The site on elongation factor P from Erythrobacteraceae posed a mixed chemical problem: a strand edge offered backbone hydrogen bonds, while nearby hydrophobic side chains lay among acidic and basic ones. All structures and changes in binding described here were computed, and none was checked by experiment.

Target sequence: MGKSIASRFDHIDIEKSTLRAVIINDDELTLEMDFCLEPQHPDYEEPGEDEECCWHPGLLKFAGISKLQLDRRETDKDGIQRRFAIQKFNIEGTKFDMECEWGDIHLAARSIRVLTE

Starting minibinder: SKKRKLRIVLPDDDDDDDDGDGVIVIVLDYEERDGEIYLRADGLPISNIDVKKFYRAAKKALAEQGIEKNVKLVLQ

The binder's fourth strand paired with target Val22 and Ile24, its helix faced target Ile24 to Asp27, and a loop lay against target Leu70, Arg72 and Trp102. Each trial was compared with the parent, the best design up to that point. Residues belong to the binder unless marked as the target's.

Trial 1 modeled p.Ile46Arg, at a loop residue that packed against target Leu70, Arg72 and Trp102. The substitution appeared to impair predicted binding severely. Arginine only grazed target Arg72, probably because a cation suited neither the hydrophobic patch nor its basic neighbor.

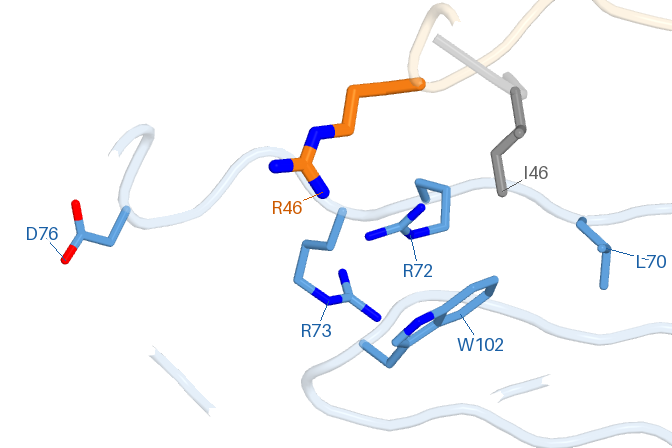
p.Ile46Arg near target Leu70, Arg72 and Trp102, with the old side chain gray, the new one orange and target residues blue. The close-ups each come from a single predicted structure, whose polar contacts are dashed; a bond that most other predictions lack is treated as absent in the text.

Trial 2 combined p.Ile46Leu with p.Leu75Tyr, where the strand leucine had paired with and packed against target Val22. When both were introduced, the predicted complex was much weaker. Tyr75 additionally reached target Ile24, Leu70 and Trp102, but Leu46 retained only target Leu70, and Ser47 lost its hydrogen bond. The ring may have crowded the loop away.

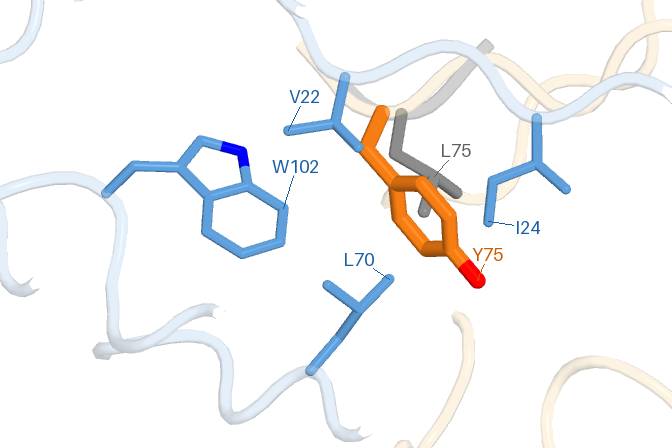
p.Leu75Tyr with target Val22, Ile24, Leu70 and Trp102.

In trial 3, p.Ser47Asn replaced a loop residue hydrogen-bonded to the backbone of target Arg72, and p.Lys72Tyr a strand residue lying on target Ile23 and Asn25. Together they yielded a tighter predicted binder, which became the parent. Asn47 kept the bond and added packing against target Asp71 and Arg72, while Tyr72 covered the same residues as lysine. Either the longer amide or the broad ring could have improved the fit.

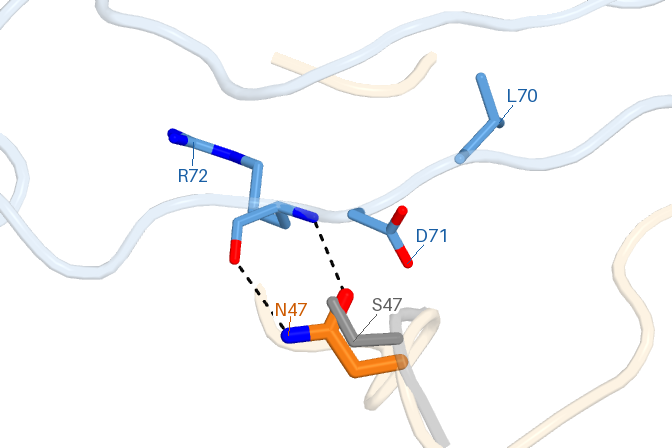
p.Ser47Asn with target Leu70, Asp71 and Arg72.

Trial 4 made p.Tyr72Leu and p.Leu75Ala, at the strand positions covering target Ile23 and Asn25, and target Val22, respectively. For predicted binding, the pair was detrimental. Leu72 retained both contacts, whereas Ala75 kept its backbone pairing but no packing. A methyl group was probably too small for this hydrophobic surface, although losing the ring may also have mattered.

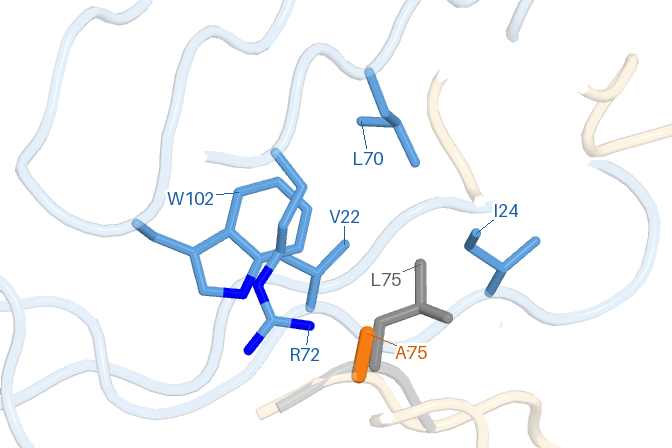
p.Leu75Ala with target Val22, Ile24, Leu70 and Trp102.

In trial 5, p.Lys59Ser removed the helix's salt bridge to target Asp26, and p.Leu73Arg altered the residue whose backbone paired with target Ile24. Predicted affinity afterward was greatly reduced. No reliable binding arrangement emerged, so the lost charge pair and the bulky cation beside a hydrophobic residue both remained possible causes.

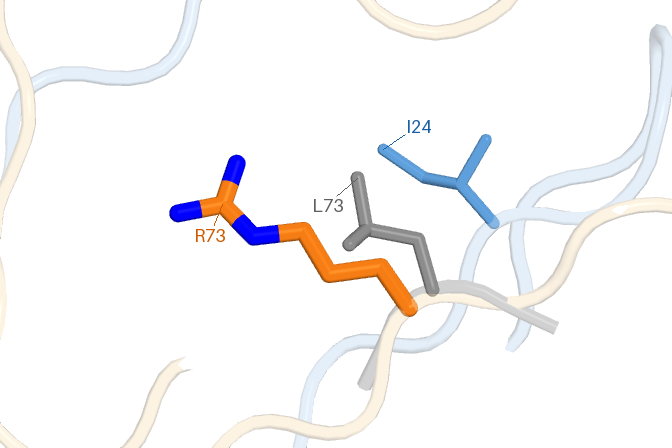
p.Leu73Arg near target Ile24, with the variant superimposed on the parent's pose.

Trial 6 modeled p.Asn47Asp and p.Lys59His, at the residues engaging target Asp71 and Arg72, and target Asp26, respectively. The pair appeared to impair predicted binding. Asp47 placed a negative charge close to target Asp71, and the shorter, largely neutral His59 made no lasting contact. Repulsion and the missing salt bridge plausibly both contributed.

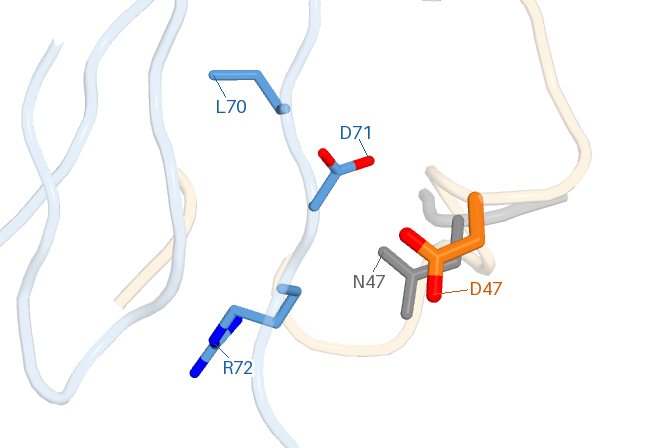
p.Asn47Asp with target Leu70, Asp71 and Arg72.

Trial 7 placed p.Lys59Glu at the salt bridge to target Asp26 and p.Leu73Asp at the pairing with target Ile24. With these introduced, the predicted complex was far weaker. The binder could not be placed with confidence. Glu59 would have faced another acid, and aspartate generally suits strands poorly, but their effects were not separable.

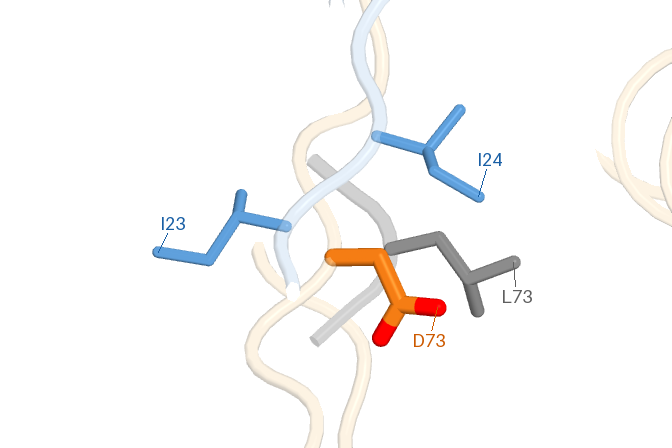
p.Leu73Asp near target Ile23 and Ile24, with the variant overlaid on the parent's pose.

Trial 8 applied p.Asp12Leu to a loop residue without persistent target contacts. It yielded a predicted binder roughly equivalent to the parent. Leucine likewise stayed clear of the target, presumably leaving its hydrophobicity unused.

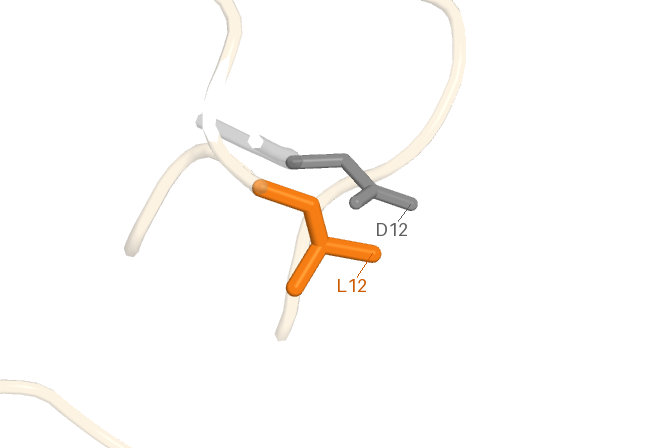
p.Asp12Leu, with no target residue near enough to be drawn.

Trial 9 combined p.Val71Ala, where the strand backbone bonded to target Asn25, with p.Leu75Asp, over target Val22. For predicted binding, this was strongly detrimental. Ala71 lost its hydrogen bond. Asp75 formed a salt bridge with target Arg72 and contacted target Trp102, but no longer packed on target Val22. The ion pair probably could not repay the cost of a carboxylate in hydrophobic surroundings and a loosened strand.

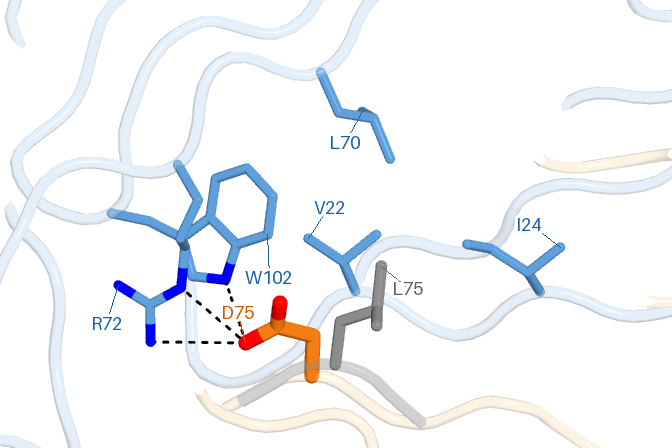
p.Leu75Asp with target Val22, Arg72 and Trp102.

In trial 10, p.Tyr55Leu replaced a helix residue that covered target Ile24 to Asp26 and hydrogen-bonded to the latter two. It was accompanied by p.Gln76Met, at the terminal residue, which touched target Arg82 and bonded through its backbone to target Arg72. Predicted affinity was essentially unchanged. Leu55 kept the packing on target Ile24 and Asn25, and Met76 kept the backbone bond, suggesting that the tyrosine's polar contacts were dispensable in this combination.

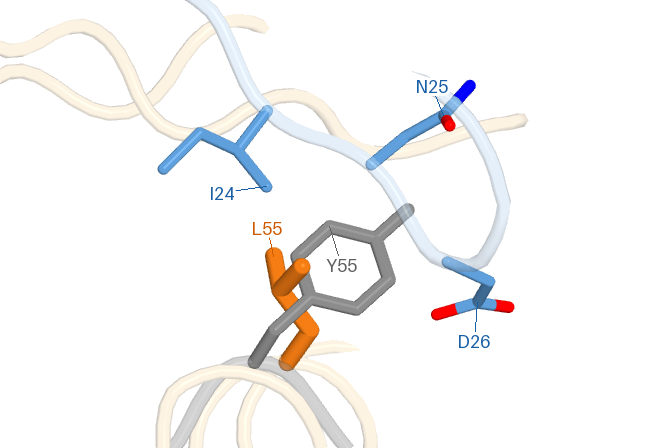
p.Tyr55Leu with target Ile24, Asn25 and Asp26.

Trial 11 modeled p.Leu73Ala alone, at the pairing with target Ile24. It appeared to leave predicted binding about the same. Alanine preserved the backbone hydrogen bonding, while Val51 and Leu75 gained contact with target Ile24. Position 73 thus seemed to contribute mainly its backbone.

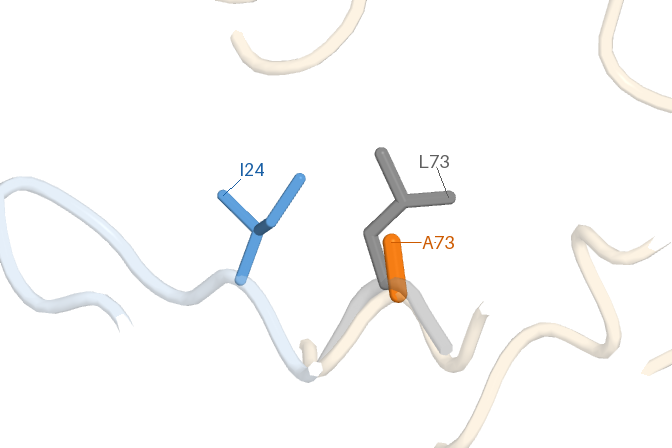
p.Leu73Ala with target Ile24.

Trial 12 made p.Gly43Ser in the loop, where glycine had no stable target contact. Once it was introduced, the predicted complex was tighter, and the variant became the parent. Serine made no stable contact either, and Lys52 shifted from target Leu68 to target Ile65. The contacts did not explain the gain, though replacing glycine may have stiffened the loop.

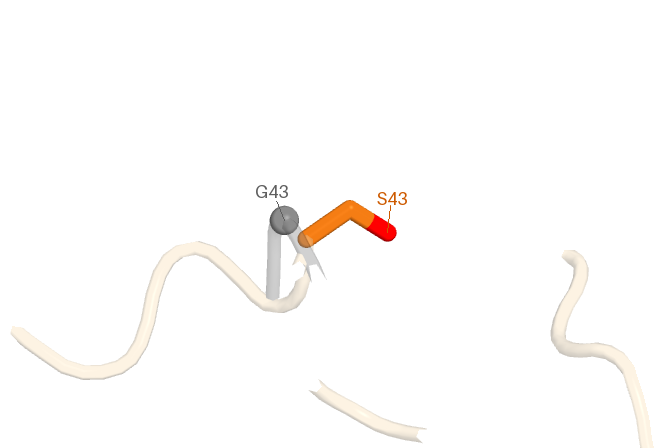
p.Gly43Ser, with no target residue within drawing range.

Trial 13 applied p.Asp42Thr and p.Pro45Ser to the same loop, where Asp42 had brushed target Arg72 and Pro45 had no regular partner. They yielded a looser predicted binder. Neither new residue held a target contact, and Lys52 lost its salt bridge to target Asp27. Weaker attraction to the arginine or a more flexible loop could have been responsible.

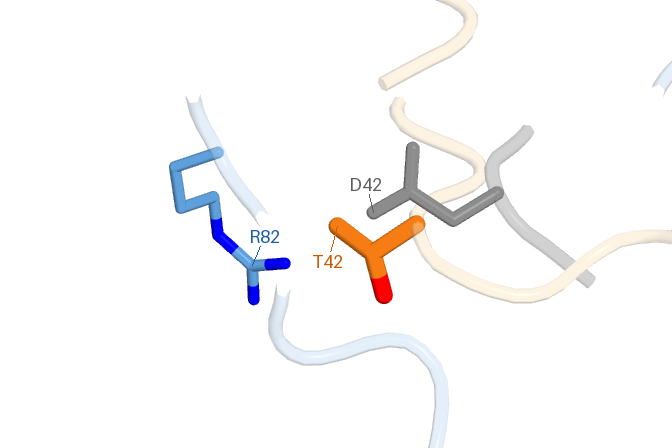
p.Asp42Thr near target Arg82.

Trial 14 paired p.Ile46Leu, on target Leu70, Arg72 and Trp102, with p.Asn48Ser, at a loop position that did not engage the target. As far as predicted binding went, the pair was neutral. Leu46 kept all three contacts, so a similar aliphatic side chain seemed acceptable. This pointed to Tyr75, or its combination with Leu46, as the difficulty in trial 2.

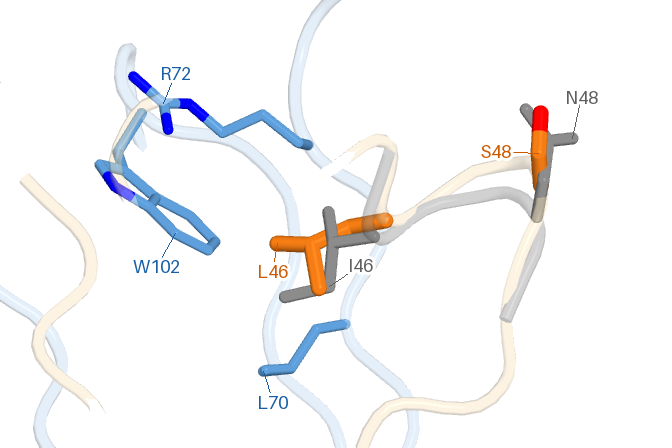
p.Ile46Leu and p.Asn48Ser with target Leu70, Arg72 and Trp102.

In trial 15, p.Asn47His replaced the residue engaging target Asp71 and Arg72, and p.Leu75Val the one now packed on target Val22 and Trp102. Predicted affinity was reduced. His47 lost the hydrogen bond and merely skimmed target Leu70. Val75 kept its pairing and contacted target Trp102 but no longer packed on target Val22, and the helix lost polar contacts to target Asp26 and Asp27. The ring may have fitted poorly, and valine was probably too short.

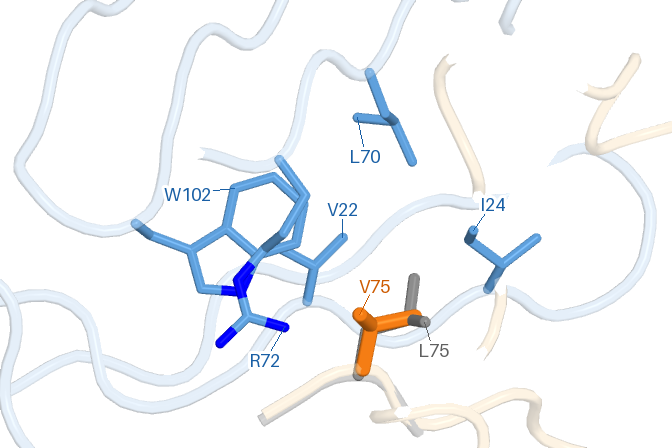
p.Leu75Val with target Val22, Ile24 and Trp102.

Trial 16 modeled p.Lys52Phe, at a helix residue that contacted target Ile65 and formed a salt bridge with target Asp27, together with p.Leu73Glu, opposite target Ile24. Predicted binding appeared largely unaffected. Phe52 spread over target Ile24, Asp27, Glu28, Ile65 and Leu68, perhaps offsetting the lost polar bonds. Glu73 kept the pairing and packed on target Ile24. Its tolerance of charge cast suspicion on the loss of Lys59 in trials 5 and 7, without isolating it.

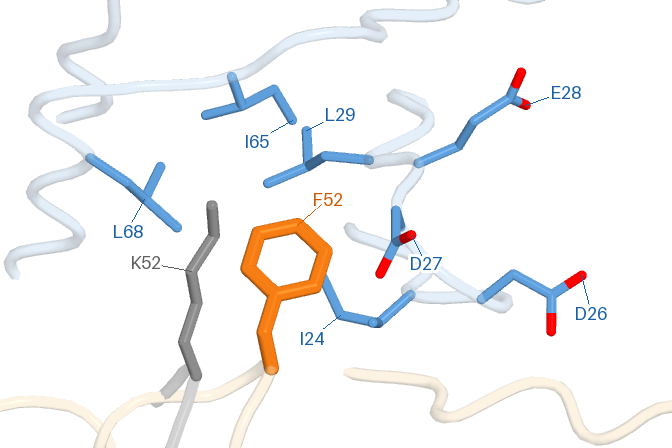
p.Lys52Phe with target Ile24, Asp27, Glu28, Ile65 and Leu68.

Trial 17 made p.Asp42Thr alone, at the fleeting contact with target Arg72. With this substitution, the predicted complex was weaker. Thr42 had no steady partner, Ile46 left target Leu70, and Lys52 lost target Asp27 and Ile65. This substitution could therefore account for the loss in trial 13, possibly because the aspartate supported loop shape or attracted the arginine.

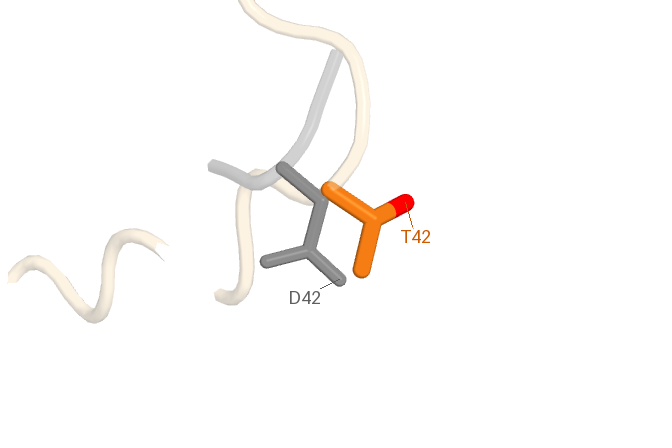
p.Asp42Thr, with no target residue close enough to show.

Trial 18 applied p.Tyr72Asn, over target Ile23 and Asn25, and p.Gln76Trp, at the terminal backbone bond to target Arg72. The pair yielded a looser predicted binder. Asn72 stayed on target Ile23 and hydrogen-bonded to target Asn25, but Trp76 only skirted target Arg20 to Val22, Phe84 and Trp102. The bonds from Val71 to target Asn25 and Lys59 to target Asp26 also disappeared, suggesting that a smaller cover or an unseated indole had disturbed the interface.

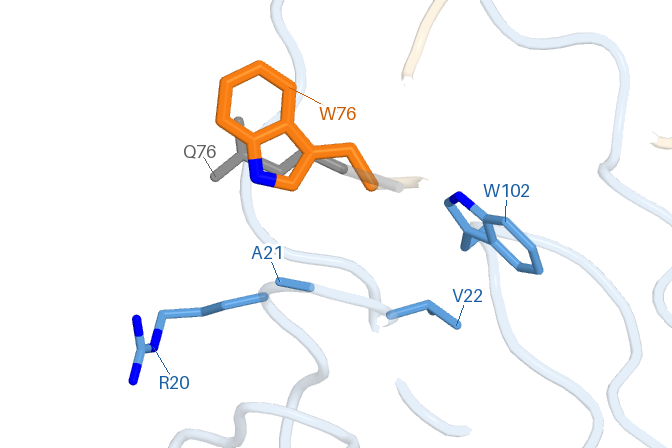
p.Gln76Trp with target Arg20, Ala21, Val22 and Trp102.

Trial 19 combined p.Leu75Met, on target Val22 and Trp102, with p.Gln76Arg, at the backbone bond to target Arg72. For predicted binding, the pair was beneficial and was retained. Met75 kept its contacts, added packing on target Ile24 and bonded through its backbone to target Trp102. Arg76 kept its backbone bond, lay on target Ala21 and formed a salt bridge with target Glu32. Flexible hydrophobic filling and charge complementarity could each have helped.

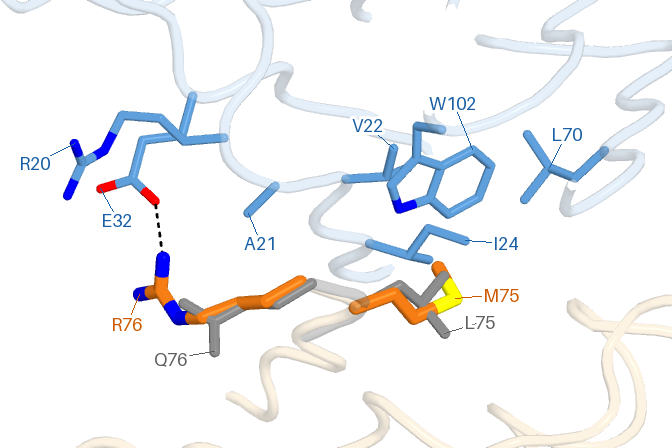
p.Leu75Met and p.Gln76Arg with target Ala21, Val22, Ile24, Glu32 and Trp102.

This variant was the best overall, carrying p.Gly43Ser, p.Ser47Asn, p.Lys72Tyr, p.Leu75Met and p.Gln76Arg. It was predicted to bind far better than the starting design, through a confidently modeled interface.

Final sequence: SKKRKLRIVLPDDDDDDDDGDGVIVIVLDYEERDGEIYLRADSLPINNIDVKKFYRAAKKALAEQGIEKNVYLVMR

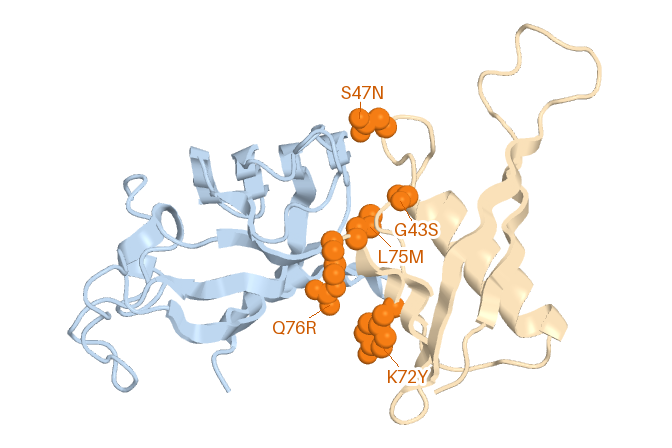
The final complex, with the target pale blue, the binder pale orange and side chains differing from the start shown as orange spheres.

Overall, the predictions favored a strand paired with target Val22 and Ile24 through positions 75 and 73, with a long, flexible hydrophobic side chain at 75 and some latitude at 73. They favored an aliphatic residue at 46 against target Leu70, Arg72 and Trp102, a neutral amide at 47 bonded to the backbone of target Arg72, and aspartate and serine at 42 and 43. Tyrosine at 72 covered target Ile23 and Asn25, tyrosine or leucine at 55 covered target Ile24 and Asn25, and cations at 59 and 76 met target Asp26 and Glu32. Arginine at 46 and threonine at 42 were disfavored on their own. On the less direct evidence of paired substitutions, the predictions also argued against losing Lys59, placing an acid beside target Asp71, or putting a short, acidic or aromatic residue at 75.